A small helical binder facing this YtkA-like domain-containing protein from bacteria has a mixed surface to deal with. The site spans strands and loops, where oily side chains lie close to charged ones and glycines leave the backbone exposed. The chemical problem is to cover the nonpolar parts without leaving polar groups short of partners.

The target sequence is: MKVSVSFNIVLAAFFWVSGCGQKGEELGLKAETRSCPLYFPSENLCAEISWLKGPSADSPSQFAVFFWNKGTGSATGPLIDPISQVGAFLRMSCCGSISFPKIEKTSMGTYSVSEIRFTPGNWEVYIQLKNGEQVDKQFVKVQLDD

The starting binder, 76 residues long, is: VELSEEEYRRKREKDKRLRRILEEMLRELVRANGGNISDEEYEKIKNEMADLLWQMVLYDFSDEEIFELIVRRFLQ

Backbone model:
């Protein structure tokens, strides 16, 4: 067996590591260096958006959002239901366009946001917690080219 | 969004109040532009505005936020 075969295996592993999905899993904490991508002070909750379809301007997009207690949970568990009503909406940064997708609870601490219709441009994707008069909102930026 | 009957009633009252104001603003905008819009196009704008208003009321946007976004989108 040539040493070059071992070298090729190492190169293949190196290319695999450079892949976003593979790198994200191996170094999952790197993307979550702050441990709380979206923080909701009203309930001391963290949340994270995970795209199931898109984000895309060409077809309806969909994401899941996961909630956990700051300090005791993570995106992989244990998840917890917010006490607040959970909502989602989209807003274009430039021009005030706003859109209200479909939102459904799918399991403990997990919501599906679907029928998301982007156009090209810069969007803000909001997650809202509402409890009575108290409203807590956080967002991620989404940039879509034509 | 699931609401109690009392919450739903309060939201409908807010929607009705704001809708009346915004529809008046739309009417004034159309008149100021010489009425250069077909009845069909006017009804389309009115209905789209009403639908957006109701969603913003359901999501507890403030009056100021509602006016800012709806005026910017439909009445500018």
């Amino acid at each position: 067996m040539k040493v070059s075969v071992s070298f090729n295996i190492v190169l293949a592993a190196f290319f695999w590591v450079s892949g976003c999905g593979q790198k994200g899993e191996e170094l999952g904490l790197k993307a979550e260096t702050r441990s709380c991508p979206l923080y909701f002070p009203s309930e001391n909750l963290c949340a994270e958006i995970s795209w199931l379809k898109g984000p895309s301007a060409d077809s309806p997009s969909q994401f899941a959002v996961f909630f956990w207690n700051k300090g005791t949970g993570s995106a992989t568990g244990p998840l917890i239901d917010p006490i607040s009503q959970v909502g989602a909406f989209l807003r274009m940064s430039c021009c005030g366009s706003i859109s209200f997708p479909k939102i459904e609870k799918t399991s403990m601490g997990t919501y599906s946001v679907s029928e998301i219709r982007f156009t090209p441009g810069n969007w803000e994707v909001y997650i809202q917690l509402k409890n009575g008069e108290q409203v807590d909102k956080q967002f991620v930026k989404v940039q879509l080219d034509d | 969004v699931e609401l109690s009957e009392e919450e739903y009633r309060r939201k409908r009252e807010k929607d009705k109040r704001l809708r009346r104001i915004l529809e008046e603003m739309l009417r004034e905008l159309v008149r100021a532009n010489g009425g250069n819009i077909s009845d069909e196009e006017y009804e389309k704008i009115k209905n789209e505005m009403a639908d957006l208003l109701w969603q913003m009321v359901l999501y507890d946007f403030s009056d100021e936020e509602i006016f800012e976004l709806i005026v910017r989108r439909f009445l500018q």

All structures here are computed, and so is every verdict on whether binding improves, suffers or holds steady; nothing is measured. Each round makes two substitutions in the template, the best binder so far. The first template is the starting design, which the modelling cannot place reliably on the target.

## Round 1: positions 1 and 52

Val1Leu, at the binder's N-terminus, and Leu52Val, in helix 2, are together predicted to be harmless, with no clear gain. One aliphatic side chain grows and the other shrinks. Neither version has a dependable placement, so there are no contacts to compare, and the template stays.

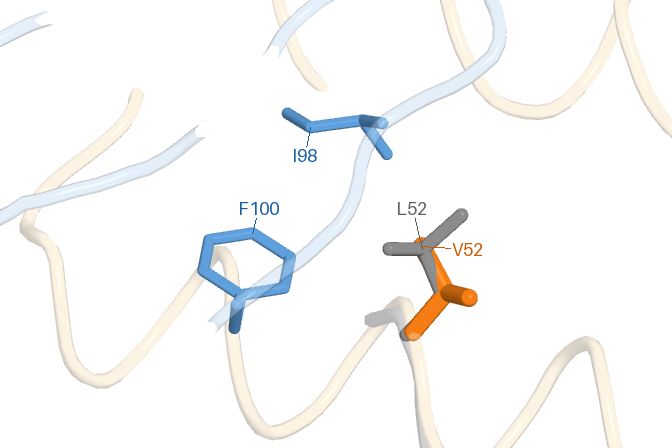
Leu52Val is shown near target Ile98 and Phe100, with the old side chain gray, the new one orange and target residues blue. Only one of the repeated predictions is pictured each time, with dashes for its possible hydrogen bonds; a bond that most other predictions lack is treated as absent in the text.

## Round 2: positions 1 and 55

With Val1Asn and Gln55Ile, the binder is predicted to bind more weakly. The terminus turns polar, while helix 2 trades an amide for a branched hydrocarbon. The binding mode remains uncertain, so contacts cannot explain the decline. Both substitutions are dropped.

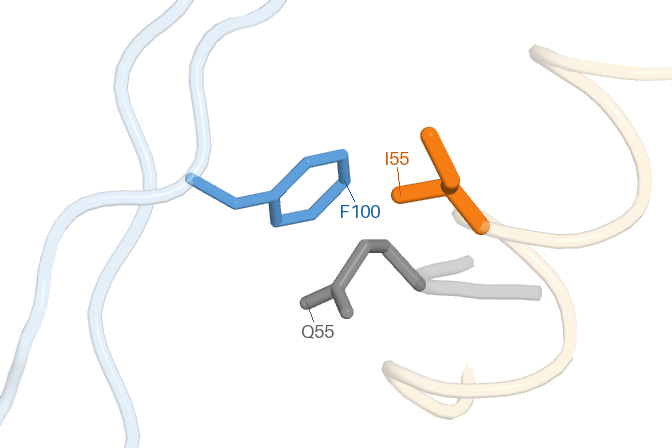
Gln55Ile is shown with target Phe100.

## Round 3: positions 2 and 59

Glu2Tyr and Tyr59Trp are predicted to be harmful as a pair. They put a ring in the N-terminal loop and enlarge one in helix 2. The extra aromatic surface yields no settled complex to interpret, and the template is unchanged.

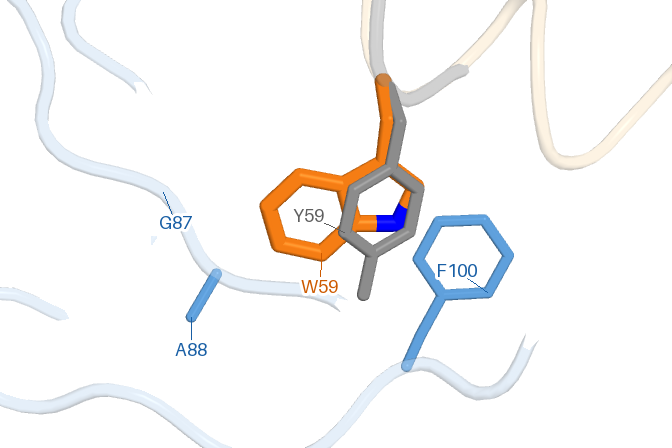
Tyr59Trp is shown with target Gly87, Ala88 and Phe100, the old binder overlaid on the new pose.

## Round 4: positions 2 and 61

Glu2Tyr returns alongside Phe61Met, and weaker binding is predicted. Methionine replaces a rigid ring with a flexible chain in the loop after helix 2. With the placement still unresolved, neither substitution can be singled out, and neither is kept.

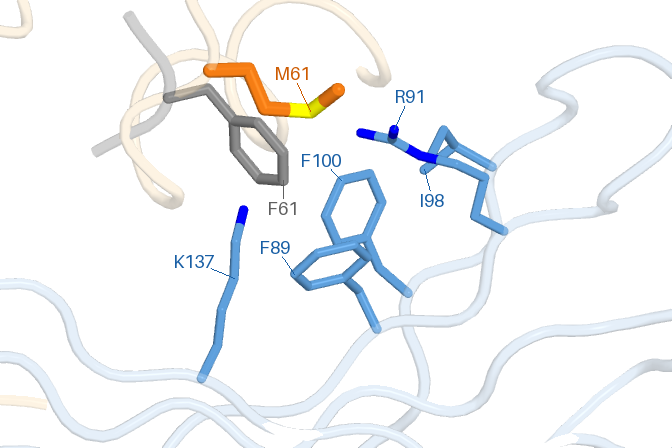
Phe61Met is shown among target Phe89, Arg91, Ile98, Phe100 and Lys137.

## Round 5: positions 51 and 72

The combination of Asp51Tyr in helix 2 and Arg72Leu in helix 3 is predicted to bind far more tightly. A well-defined complex now appears. Leu72 rests against target Cys95 and Gly96, while Tyr51 only grazes target Phe100.

Leucine plausibly suits this small, uncharged stretch of loop better than arginine, whose charge is costly to bury. Two charges disappear at once, however, so the credit cannot be divided. Both substitutions enter the template.

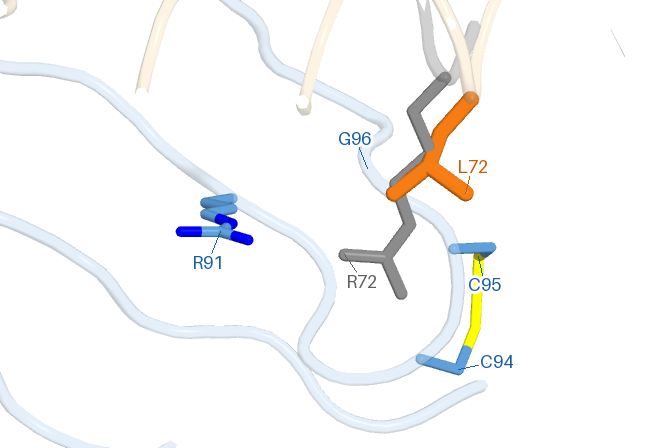
Arg72Leu is shown beside target Arg91, Cys94, Cys95 and Gly96.

## Round 6: positions 60 and 65

Asp60Trp and Glu65Gln are predicted to be very harmful. In the template, loop residue Asp60 lies against target Lys130 and Val135 and forms a salt bridge with that lysine. Glu65, in helix 3, pairs with target Lys137. The variant neutralizes both acids and has no reliable placement. Lost charge pairing or the bulk of tryptophan could be responsible, and the pair is discarded.

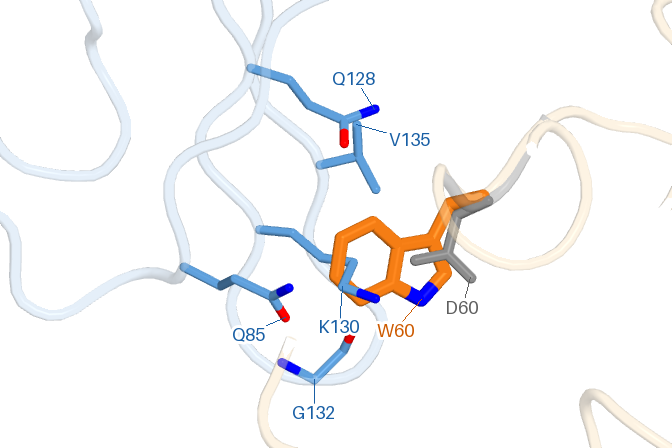
Asp60Trp is shown near target Lys130, Gly132 and Val135, the variant overlaid on the earlier pose.

## Round 7: positions 55 and 60

Gln55Leu with Asp60Leu is predicted to bind far more weakly. The defined complex vanishes again. Gln55 had packed against target Phe100, and Asp60 had paired with target Lys130. Leucine resembles aspartate in shape but offers no polar atoms, which may matter beside a lysine, although position 55 could equally be the cause. The template stands.

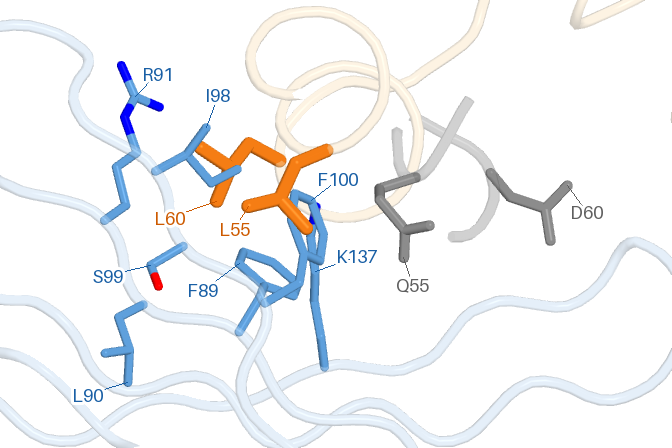
Asp60Leu and Gln55Leu are shown with target residues including Phe89, Ile98 and Phe100, the variant overlaid on the earlier pose.

## Round 8: positions 1 and 60

For Val1Met and Asp60Asn, the prediction is much tighter binding. Where valine only brushed target Gln85, the longer methionine packs against both Gln85 and Lys130. Asn60 gives up the salt bridge, keeps its packing on target Lys130 and Val135, and adds a hydrogen bond to the backbone of target Gly132.

An amide can donate a hydrogen bond, which a carboxylate cannot. Comparison with tryptophan and leucine suggests that position 60 needs a compact polar group more than a charge, though none is tested alone. Both substitutions are carried forward.

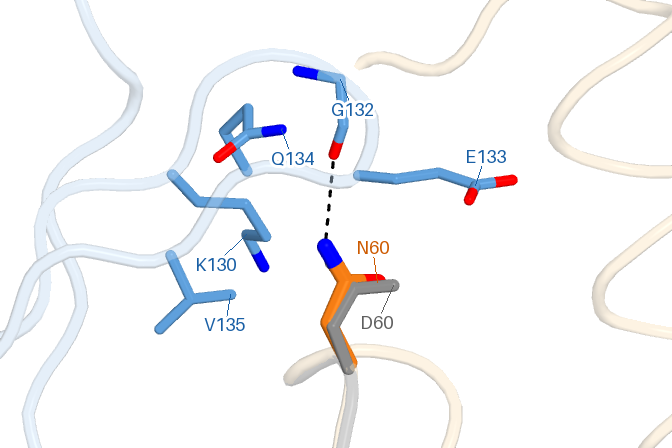
Asp60Asn is shown with target Lys130, Gly132, Glu133, Gln134 and Val135.

## Round 9: positions 51 and 56

Tyr51Asp and Met56Ile, both in helix 2, are predicted to do great harm. Tyr51 had skimmed target Phe100 and Met56 had packed against it; the variant cannot be placed with confidence. A restored charge near the ring, or a branched residue less adaptable than methionine, might explain this. Because position 56 changes too, the value of Tyr51 remains unresolved. Neither is adopted.

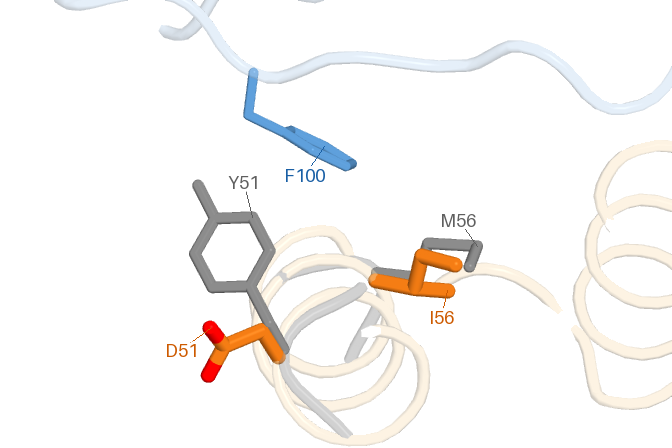
Met56Ile and Tyr51Asp are shown with target Phe100, the variant overlaid on the earlier pose.

## Round 10: positions 55 and 69

A binder carrying Gln55Val and Leu69Val is predicted to bind much more weakly. Val55 still meets target Phe100, but Val69, in helix 3, exchanges leucine's contacts with target Arg91 and Gly96 for one with Ile98. The binder shifts: Leu52 leaves target Phe100 and Tyr59 leaves target Ala88. A new salt bridge from binder Glu68 to target Arg91 apparently cannot make up for the disturbed packing, and the template is retained.

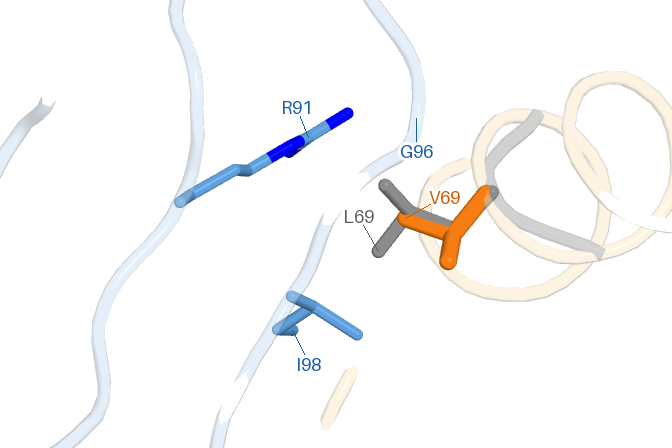
Leu69Val is shown with target Arg91, Gly96 and Ile98, the old binder overlaid on the new pose.

## Round 11: positions 58 and 72

Leu58Ser and Leu72Phe bring a large predicted loss in binding. Leu58, in helix 2, had formed a hydrogen bond to target Lys130 through its backbone, whereas Ser58 hardly reaches that residue. Phe72 keeps target Cys95 but loses Gly96. Serine may support the helix less well, and a flat ring may fit the target loop less closely. Both leucines stay.

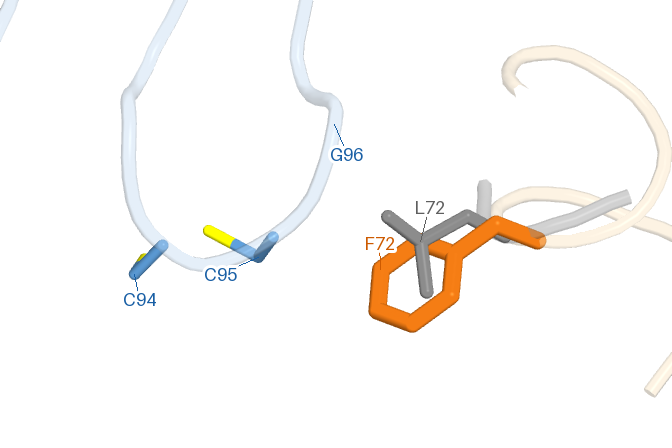
Leu72Phe is shown beside target Cys94, Cys95 and Gly96.

## Round 12: positions 1 and 59

Met1Tyr plus Tyr59Trp is predicted to be strongly harmful. Met1 had lain against target Gln85 and Lys130. Tyr59 had covered target Gly87, Ala88, Phe89, Phe100 and Gln128, hydrogen bonding to the Ala88 backbone and, through its own backbone, to Gln128. The variant has no trustworthy placement. Tryptophan is larger and lacks the hydroxyl, so it may not fit this niche, though the terminal change could contribute. Both are set aside.

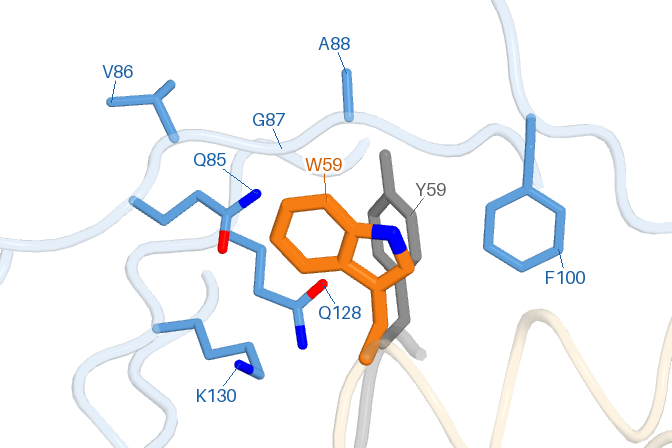
Tyr59Trp is shown with target residues including Gly87, Ala88, Phe100 and Gln128.

## Round 13: positions 1 and 58

After Met1Ile and Leu58Met, the binder is predicted to bind more weakly. Met58 preserves the backbone hydrogen bond to target Lys130. Ile1, however, loses Lys130 and only brushes target Gln85, much as valine did, suggesting that these branched residues lack reach. The salt bridge from binder Arg10 to target Glu133 also disappears. The template does not change.

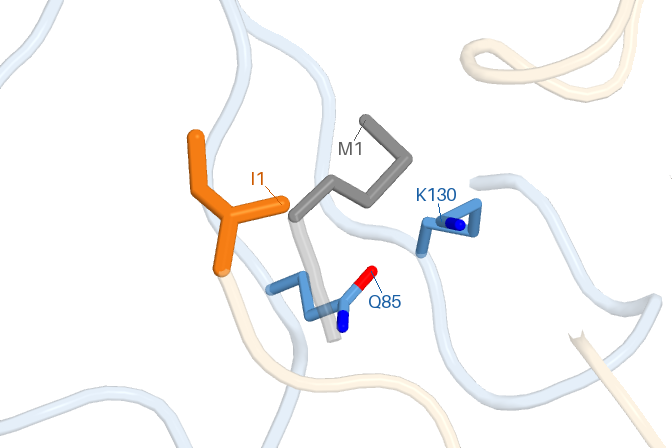
Met1Ile is shown with target Gln85 and Lys130.

## Round 14: positions 52 and 56

Leu52Ala and Met56Leu are predicted to weaken binding severely. Leu52 had covered target Ile98 and Phe100, with Met56 against Phe100 one helical turn along. No dependable complex remains. Alanine removes most of a hydrophobic side chain and leucine reshapes its neighbour, probably leaving the patch poorly covered. The pair is not kept.

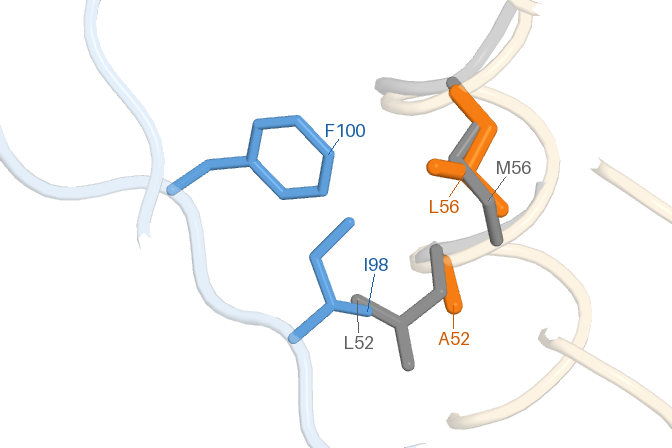
Leu52Ala and Met56Leu are shown with target Ile98 and Phe100, the variant overlaid on the earlier pose.

## Round 15: positions 55 and 61

Much weaker binding is predicted for Gln55Ala with Phe61Ile. In the template, Gln55 touches target Phe100, and Phe61 nestles against target Phe89, Ile98 and Phe100. Both replacements are smaller, and the placement becomes uncertain. Isoleucine probably cannot reproduce the broad face of a ring among aromatic partners, though alanine may share the blame. The template remains.

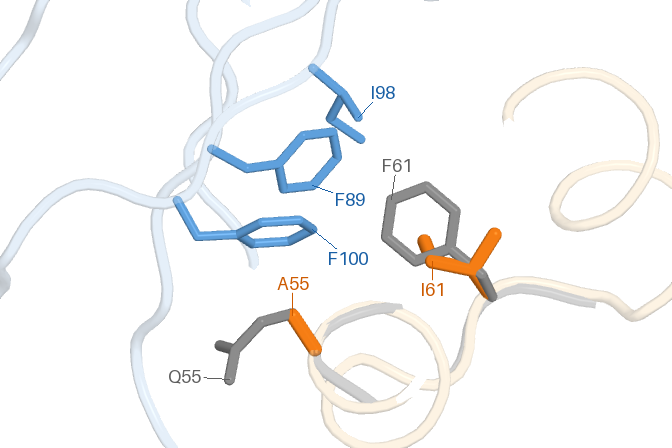
Phe61Ile and Gln55Ala are shown with target Phe89, Ile98 and Phe100, the variant overlaid on the earlier pose.

## Round 16: positions 33 and 69

Asn33Gln and Leu69Ile are predicted to be helpful. Position 33, in helix 1, makes no lasting target contact in either form. Ile69 keeps leucine's contacts with target Arg91 and Gly96 and adds Ile98. Binder Met56 now reaches target Ile98 too, while Met1 slips off target Gln85.

Isoleucine branches early like valine but is as large as leucine, which may let it cover the partners of both. An indirect effect of Gln33 cannot be excluded, and both join the template.

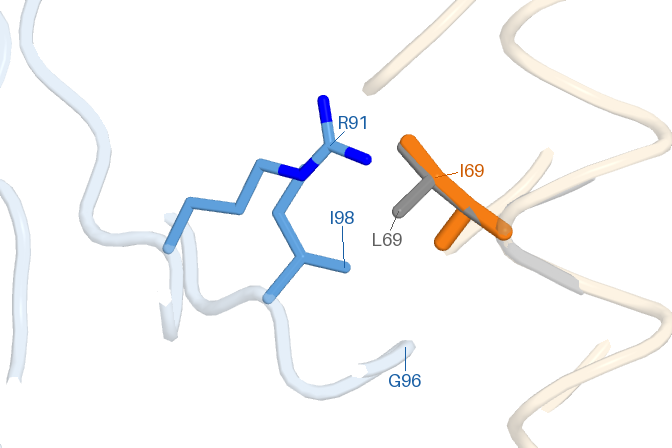
Leu69Ile is shown with target Arg91, Gly96 and Ile98, the old binder overlaid on the new pose.

## Round 17: positions 15 and 55

Asp15Tyr with Gln55Lys is predicted to be very harmful. Position 15, in helix 1, has no steady target contact before or after. Lys55 still packs on target Phe100, but binder Met56 loses target Ile98 and binder Arg73 loses target Gly96. A charge at the edge of the hydrophobic patch may unsettle the fit, although these contacts do not establish a cause. Neither is retained.

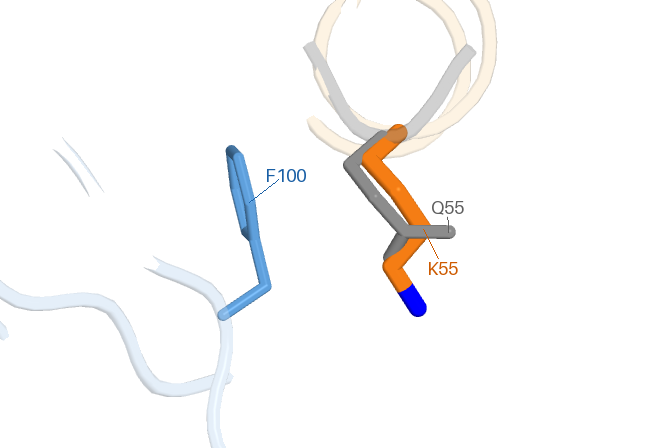
Gln55Lys is shown with target Phe100.

## Round 18: positions 51 and 64

With Tyr51Trp and Glu64Thr, the design is predicted to bind far more weakly. Tryptophan, like tyrosine, only skims target Phe100, and position 64 in helix 3 stays without a steady partner. Binder Met56 and Arg73 again part from target Ile98 and Gly96, respectively. Contacts at the substituted positions do not explain the loss. The template holds.

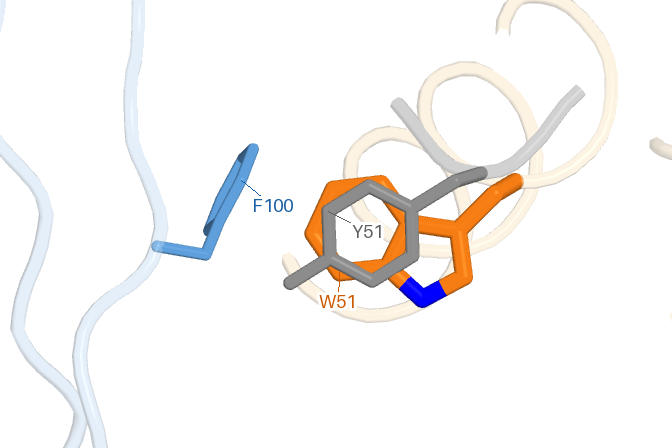
Tyr51Trp is shown with target Phe100.

## Round 19: positions 69 and 73

Ile69Leu and Arg73Gln, both in helix 3, are predicted to be harmful. Leu69 keeps target Gly96 but loses Arg91 and Ile98. Arg73 had packed on Gly96, whereas Gln73 only glances across target Gly96, Ser97 and Ile98. Binder Met56 also loses Ile98, and Leu72 loses Gly96. The helix seems to sit less snugly, which fits a preference for Ile69 without proving it. Both are dropped.

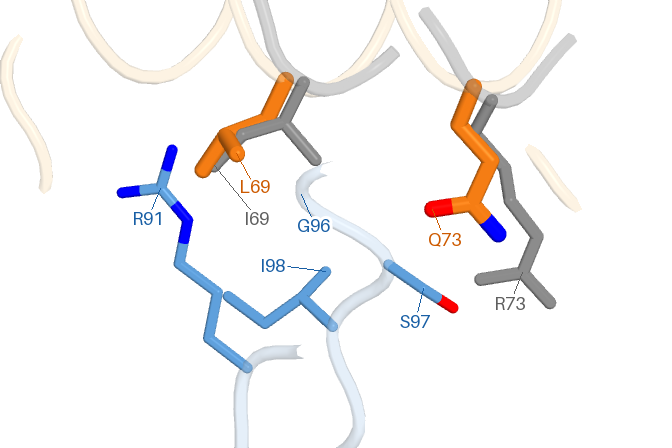
Ile69Leu and Arg73Gln are shown with target Arg91, Gly96, Ser97 and Ile98.

## What the target wants

The best design overall comes from round 16 and carries Val1Met, Asn33Gln, Asp51Tyr, Asp60Asn, Leu69Ile and Arg72Leu. Its interface is modelled with confidence, and it is predicted to bind far more tightly than the start.

Its sequence is: MELSEEEYRRKREKDKRLRRILEEMLRELVRAQGGNISDEEYEKIKNEMAYLLWQMVLYNFSDEEIFEIIVLRFLQ

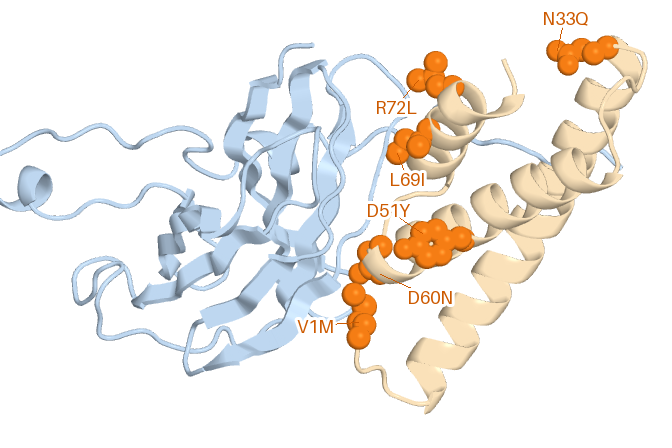
The final complex is shown with the target pale blue, the binder pale orange and side chains that differ from the start as orange spheres.

The predictions favor close hydrophobic coverage of target Phe89, Ile98 and Phe100, supplied by binder Leu52, Met56 and Phe61, with neutral Gln55 alongside. At 59 they favor tyrosine, which both packs on the strand and hydrogen bonds to its backbone. Against the target loop around Gly96, they favor aliphatic Ile69 and Leu72, flanked by Arg73.

Near target Lys130, the preferred residues are a compact amide at 60, a long flexible side chain at 1, and Leu58 with its backbone hydrogen bond. Binder Arg10 adds a salt bridge to target Glu133.

Since substitutions always come in pairs, these preferences are inferences. With that caution, the predictions argue against shrinking the hydrophobic cluster, enlarging the rings at 51 or 59, putting hydrophobic residues at 60, or introducing charge beside target Phe100.